Side-chain changes in a nanobody designed against citrate lyase acyl carrier protein

The target is the citrate lyase acyl carrier protein from Spirochaetota, or possibly one domain of it: MEFIKSEAGSLESSDCLVSVEPSENFILEIVSTVDKQFHELIINDIKSTIEKFKNQHGISELPLKVKIEDRGALSFALKARVMTALSRSIKR

The starting nanobody, numbered sequentially along its chain, is: EVKLVESGGGLVQPGGSLRLSCAASGSIFNFSLMGWYRQTPGKQRDLVADIFWGGSTNYGDSVKGRFTISRDNTKNTVYLQMNSLKPEDTAVYYCYGVDDDGDEYWGQGTQVTVSS

Predicted complex (target, then binder):
């Protein structure tokens, strides 16, 4: 399976920008403006969505760098942006 | 089971308009995001537009100002109003959705052809 560079979302308030690009190894980079007490929840949402993507596409090793720049996205929006960016990264 | 069902595709002359609809069949749960991608043969699917449950929108650069996305959350339905259509808008248009758990859904696609 081949991958290409992709993005989903925006840096607007209550949104997030997810950027995906090909990489030798999986790299996850998360930057968020929300209070530190919510960071663990945000990380768990992102990681669970990445696992859903891997399972849906039968991928064991994800050769991508995923960067999330969060500006206070709600959980469902964060998950949607992550999945959308990952889905767009598949060369079809 | 959940299906996304597109309608409204067809043949139209340059400068014309079409309105696409996509409804989630058999679904009780919410879609966080609904939208449209398009694909021409031999190319990747490109974002046309998407819209969040709360109403915020995102558009591909080539359609800004000509296309308008909207949704009816009570019907899990997304609409794409396509105005000022050009031959380069010719593609298969796919409905796309992501539910509140992050699961993605794709429609079967509907052909839009812009030709004189």

Every structure and every verdict on binding here comes from prediction, not from measurement.

The first step, V98L in the binder's CDR3, scores below the starting design. Leucine adds a carbon and moves the branch point away from the backbone. Neither version can be placed reliably on the target, so no contact explains the decline, and the starting design remains the incumbent, the best so far.

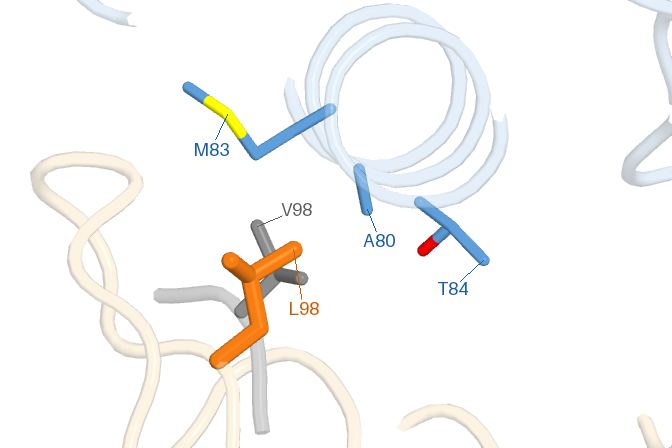
The V98L swap with target Ala80, Met83 and Thr84, showing the old side chain in gray, the new one in orange and the target's residues in blue. In every panel, a dashed line is a polar contact in that particular model; the discussion ignores those that don't recur across predictions.

D50K, which reverses a charge in CDR2, is predicted to weaken binding. The position of the nanobody is uncertain with either aspartate or lysine, leaving no structural explanation. The swap is dropped.

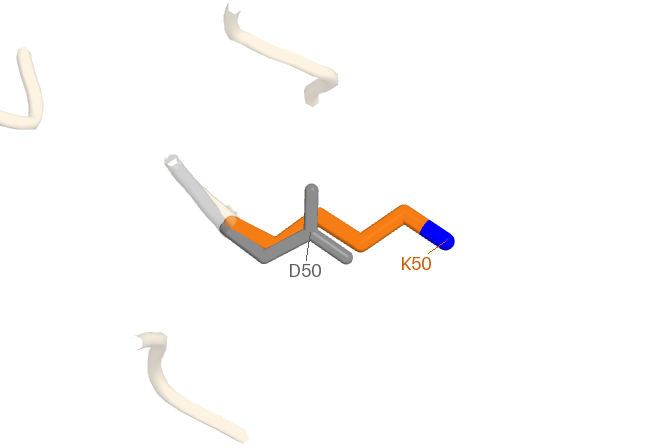
The D50K swap, with the old binder laid onto the new pose and no target residue close enough to draw.

With D103Y in CDR3, the design scores far above the incumbent and replaces it. A well-defined complex now emerges, in which binder Tyr103 lies against Lys52 and Gln56 on a target helix. Both have polar tips on hydrocarbon stems, and an aromatic ring can plausibly cover those stems as a short carboxylate cannot.

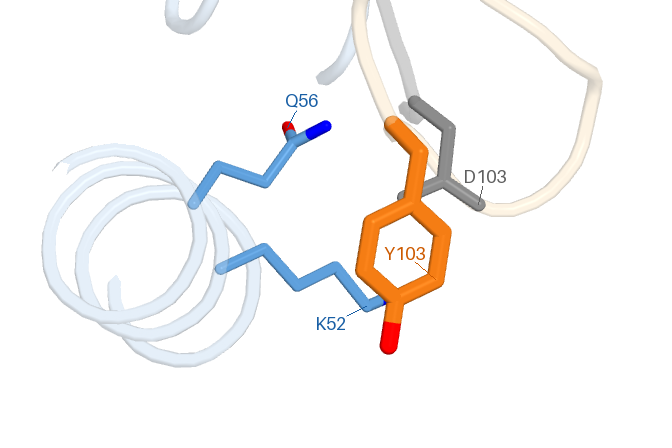
The D103Y swap beside target Lys52 and Gln56.

Next comes F52L in CDR2, which is predicted to weaken binding greatly. Binder Phe52 spans target Phe76, Ala77, Ala80 and Arg81, whereas the smaller leucine reaches only Ala77 and Arg81. Elsewhere, framework Trp106 loses its hydrogen bond to target Ser87. These losses may together account for the result in this background, and the phenylalanine stays.

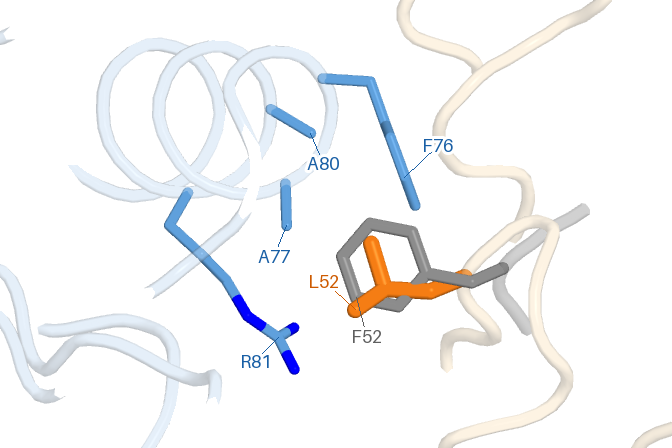
The F52L swap with target Phe76, Ala77, Ala80 and Arg81.

The fifth step pairs D101N with G102D in CDR3 and scores far below the incumbent. Before the change, binder Asp101 forms a backbone hydrogen bond with target Lys52, and Gly102 just grazes target Thr49, Lys52, Lys79 and Met83. Afterwards the model finds no dependable placement. An aspartate may crowd the space that glycine occupies or restrict the loop's turn, but the two swaps cannot be separated, and neither is kept.

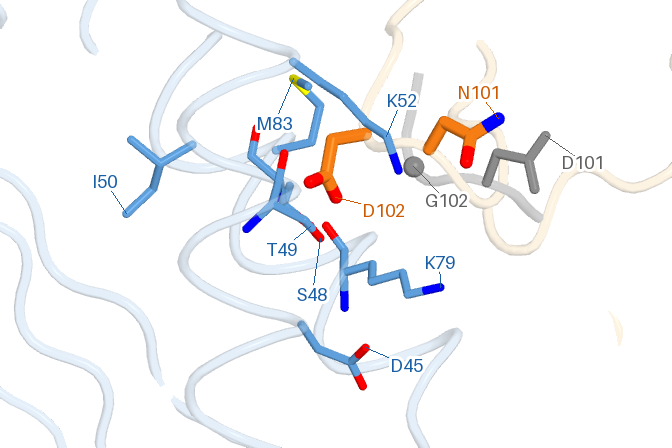
G102D and D101N, with the variant laid onto the earlier design's pose near target Thr49, Lys52, Lys79 and Met83.

Combining F52I in CDR2 with Y103A in CDR3 brings a large predicted loss of binding. The nanobody sits differently: its Ile52 meets target Thr84 instead of the patch from Phe76 to Arg81, and its Ala103 retains target Gln56 but not Lys52. Removing both aromatic rings may deprive the earlier pose of support, though the share of each is unknown. The pair is discarded.

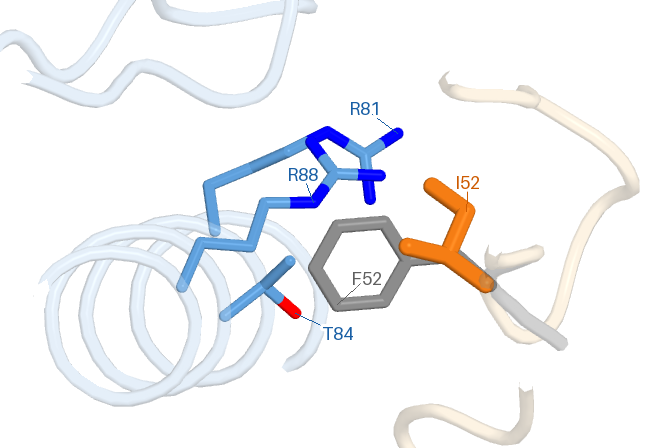
The F52I swap, with the old binder laid onto the new pose near target Arg81, Thr84 and Arg88.

V98K in CDR3 scores far below the incumbent. Binder Val98 rests on target Ala80 and Met83, a nonpolar patch of helix, and with lysine the complex is no longer well defined. A long, charged side chain probably fits poorly here, since it would have to shed water with no obvious acidic partner. Valine is retained.

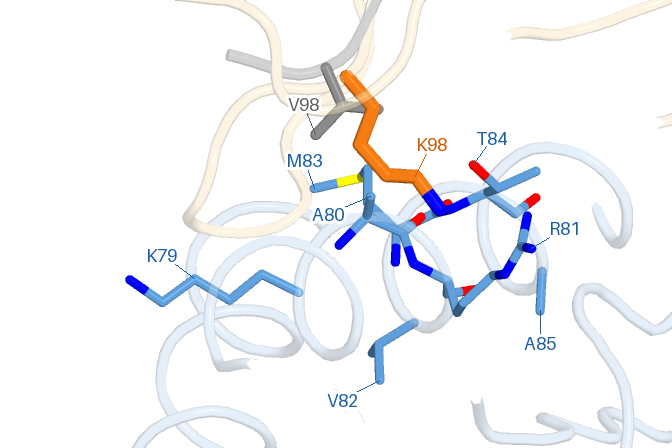
The V98K variant laid onto the earlier design's pose, with target residues Lys79 to Ala85.

Replacing the CDR3 tyrosine through Y103Q is predicted to weaken binding sharply. The ring's contacts with target Lys52 and Gln56 give way to an uncertain placement. Glutamine can form hydrogen bonds but lacks a broad, flat face, as does the original aspartate, which suggests that the ring is what serves this site. Tyr103 stays in the binder.

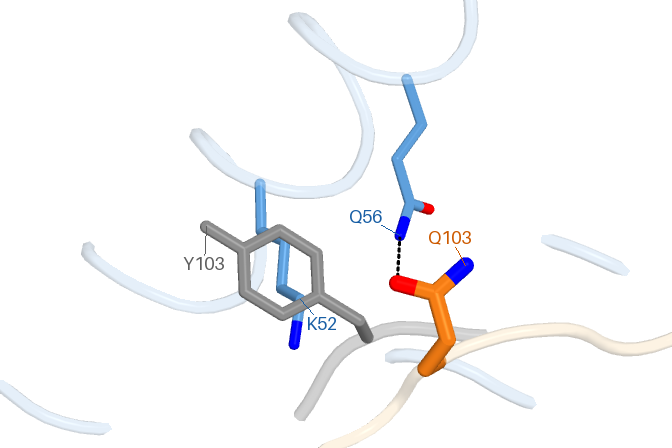
The Y103Q swap next to target Lys52 and Gln56.

In CDR1, L33F scores about level with the incumbent. Leucine and phenylalanine both lean on target Ala80, so the larger side chain appears to be accommodated without finding a new partner. With no clear gain, the leucine is carried forward.

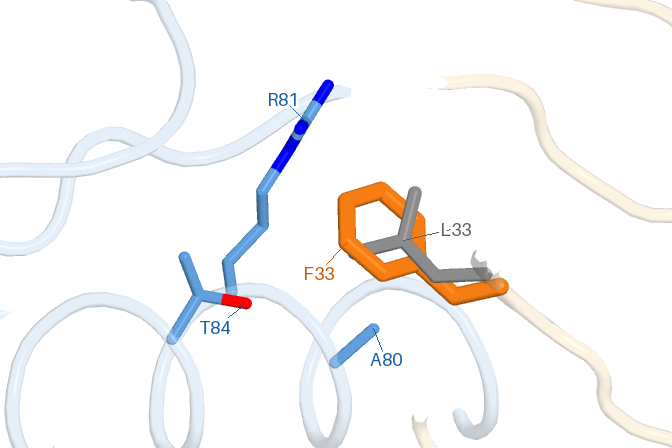
The L33F swap with target Ala80, Arg81 and Thr84.

The tenth step makes V98L and E104Y together in CDR3, and predicted binding weakens greatly. In the incumbent, binder Glu104 hydrogen-bonds to target His57 and Ser87, makes a backbone hydrogen bond with Gln56, and lies against Met83, which binder Val98 also contacts along with Ala80. The variant has no reliable pose. Enlarging both residues could crowd the area around Met83, and tyrosine cannot reproduce a carboxylate's bonding, but neither swap can be singled out. Both are set aside.

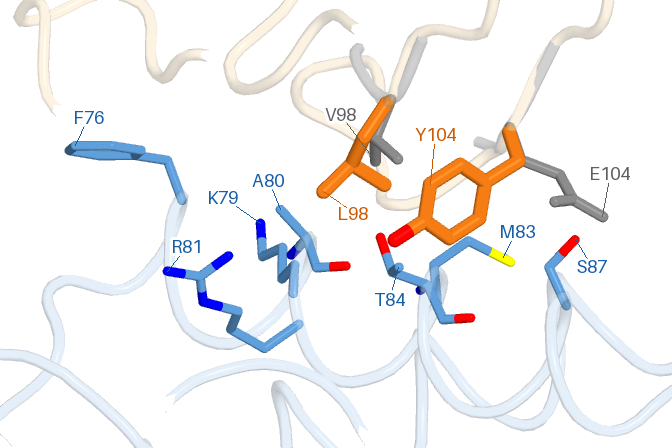
E104Y and V98L, with the variant laid onto the earlier design's pose near target Ala80, Met83, Thr84 and Ser87.

The CDR2 pair S56N and N58D is predicted to strengthen binding, and both swaps enter the incumbent. Neither position touches the target consistently, before or after. The new contacts arise elsewhere, as target Arg88 gains a hydrogen bond from framework Tyr37 and a salt bridge with binder Asp50. The pair may adjust the loop, or the added negative charge may suit this basic face of the target. Either effect would be indirect, and the credit cannot be divided.

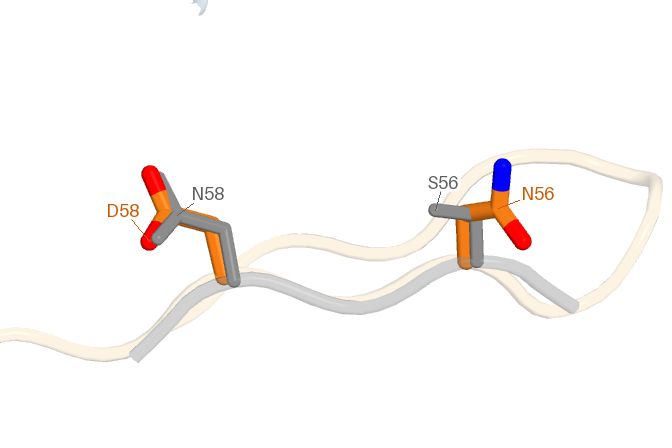
The S56N and N58D swaps, with no target residue near enough to be shown.

S32I in CDR1 leaves the design scoring far below the incumbent. Binder Ser32 sits against target Phe76, but isoleucine lies on Ala80 and Met83 instead. Binder Trp53 picks up Phe76 and binder Asp101 gains a salt bridge to target Lys52, while binder Leu33 loses Ala80 and binder Phe52 loses Phe76. The bulky, branched side chain seems to force a rearrangement whose new contacts do not repay the old ones. Serine is kept.

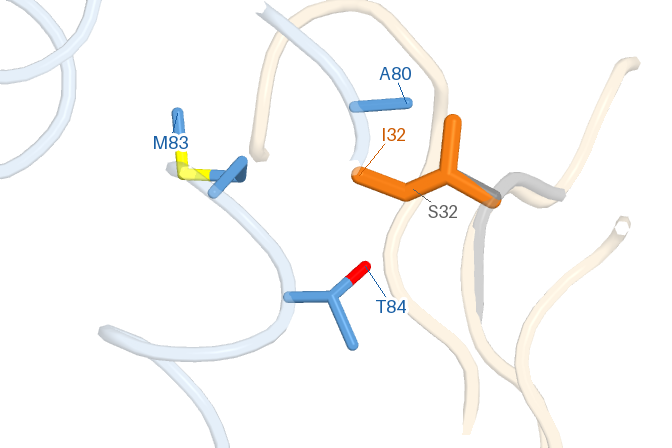
The S32I swap, with the old binder laid onto the new pose near target Ala80, Met83 and Thr84.

A steep fall in predicted binding follows E104F in CDR3. The glutamate's contacts with target Gln56, His57, Met83 and Ser87 are replaced by an unsettled pose. Phenylalanine might suit the methionine, but its ring cannot take over the hydrogen bonds to histidine and serine. Because this swap is made alone, it shows that the model depends on binder Glu104, which stays.

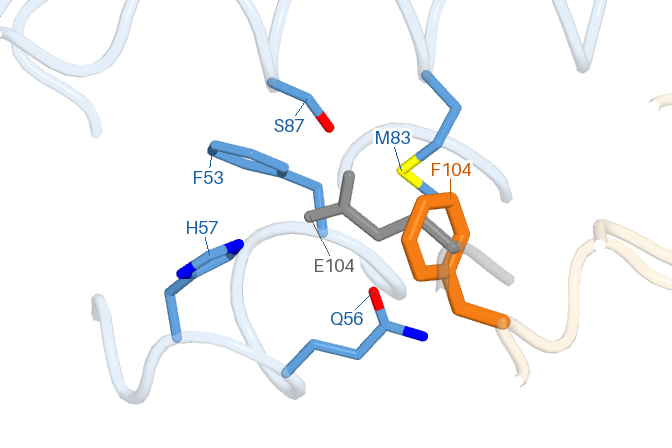
The E104F swap among target Phe53, Gln56, His57, Met83 and Ser87.

The fourteenth step applies F52L to the design that now carries Asn56 and Asp58, and it scores above the incumbent, becoming the new one. As before, leucine keeps target Ala77 and Arg81 and gives up Phe76 and Ala80. The hydrogen bond from binder Tyr37 and the salt bridge from binder Asp50 to target Arg88 also disappear, so the contacts do not explain the gain. The same swap scored far lower in the fourth step, and the backgrounds differ only at binder positions 56 and 58. The preferred residue at binder position 52 thus appears to depend on the rest of CDR2.

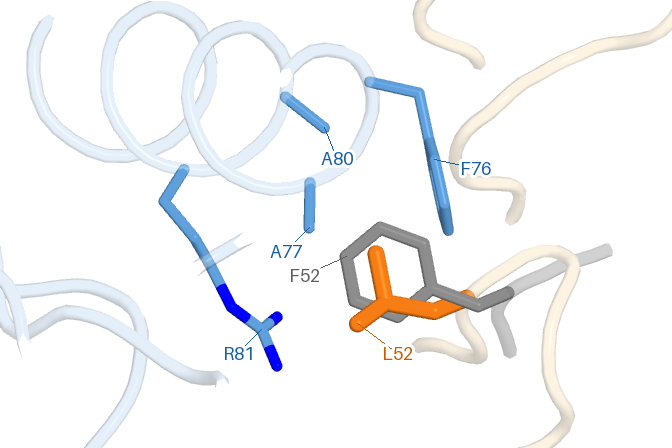
The F52L swap in the Asn56 and Asp58 background, with target Phe76, Ala77, Ala80 and Arg81.

Together, D50S in CDR2 and D101N in CDR3 are predicted to weaken binding. Binder Asp50 only brushes target Arg81 and Thr84, and serine brushes Arg81 alone. Binder Asn101 preserves the backbone hydrogen bond to target Lys52. With so little change in contact, the loss of negative charge near a face rich in lysine and arginine is a plausible cause, though neither swap is isolated. Both aspartates remain.

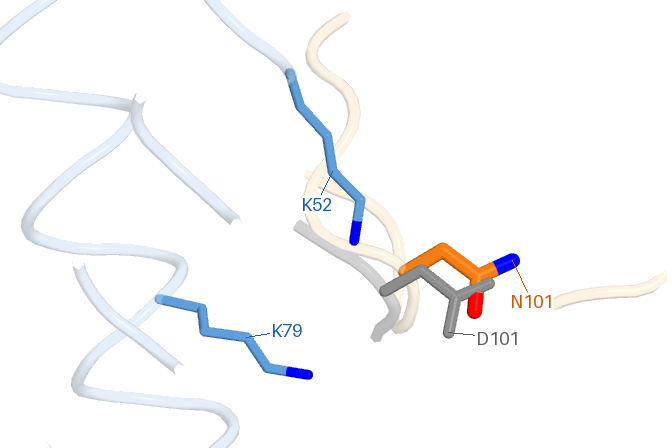
The D101N swap near target Lys52 and Lys79.

L33M in CDR1 scores far below the incumbent. The side chain moves from target Ala80 to Thr84, and other contacts fail: binder Leu52 leaves target Ala77, framework Gln44 loses its hydrogen bond to the backbone of target Ile90, and binder Asp100 loses its backbone hydrogen bond with target Lys79. Since phenylalanine was tolerated earlier, size alone is an unlikely cause. The flexible, unbranched methionine may hold the Ala80 contact less well, and it is not adopted.

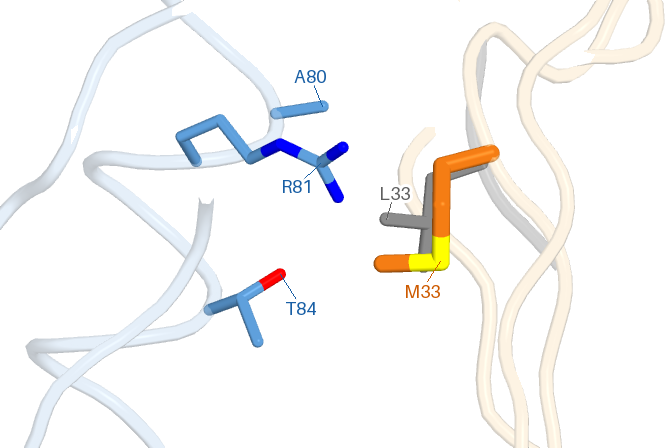
The L33M swap beside target Ala80, Arg81 and Thr84.

For E104H in CDR3, the prediction is much weaker binding. The glutamate's network with target Gln56, His57, Met83 and Ser87 again gives way to an uncertain placement. Histidine can form hydrogen bonds, so polarity alone seems insufficient. All the rings tried here fare poorly, suggesting that the site needs the reach, flexibility or charge of glutamate, which is retained.

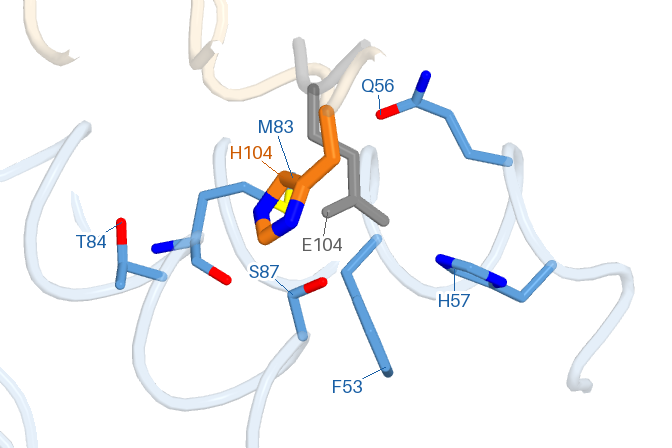
The E104H variant laid onto the earlier design's pose, with target Gln56, His57, Met83 and Ser87.

The best design overall is the one from the fourteenth step, carrying F52L, S56N, N58D and D103Y. It scores far above the start and has a confidently modelled interface. Its sequence is: EVKLVESGGGLVQPGGSLRLSCAASGSIFNFSLMGWYRQTPGKQRDLVADILWGGNTDYGDSVKGRFTISRDNTKNTVYLQMNSLKPEDTAVYYCYGVDDDGYEYWGQGTQVTVSS

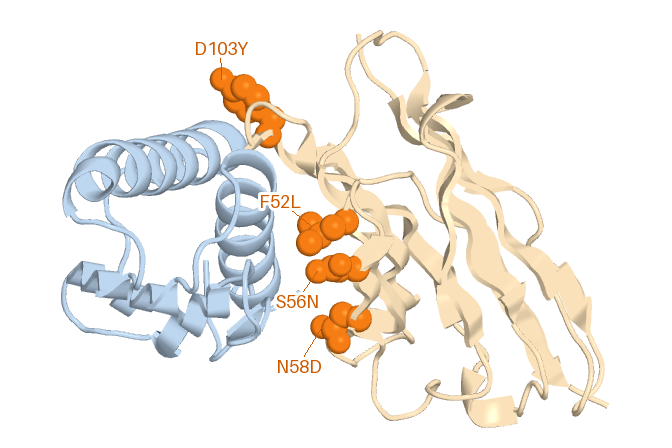
The whole final complex, with the target in pale blue, the binder in pale orange and the side chains that differ from the start as orange spheres.

For this target, the predictions favor a binder whose CDR3 carries the core of the interface. That means an aromatic ring, here Tyr103, against target Lys52 and Gln56; Glu104 bonded to target His57 and Ser87; and a compact nonpolar Val98 on target Ala80 and Met83. Backbone hydrogen bonds at binder Asp100 and Asp101 engage target Lys79 and Lys52, while binder Tyr96 covers target Thr84 and Ser87. In the other loops, the favored residues are a small Ser32 against target Phe76, leucine or phenylalanine at position 33 on target Ala80, and a hydrophobic residue at position 52 on target Ala77 and Arg81, with leucine preferred only alongside binder Asn56 and Asp58. The framework extends the modelled interface, with Tyr37 on target Arg88 and with Gln39, Gln44 and Trp106 at the target's terminal loop around Arg92, although these positions were never varied.

The predictions disfavor lysine at binder position 98, a ring at 104, aspartate or glutamine at 103, isoleucine at 32 and methionine at 33. More tentatively, since the evidence comes from paired swaps, they favor keeping the binder's Gly102 and its acidic Asp50 and Asp101 near this largely basic surface.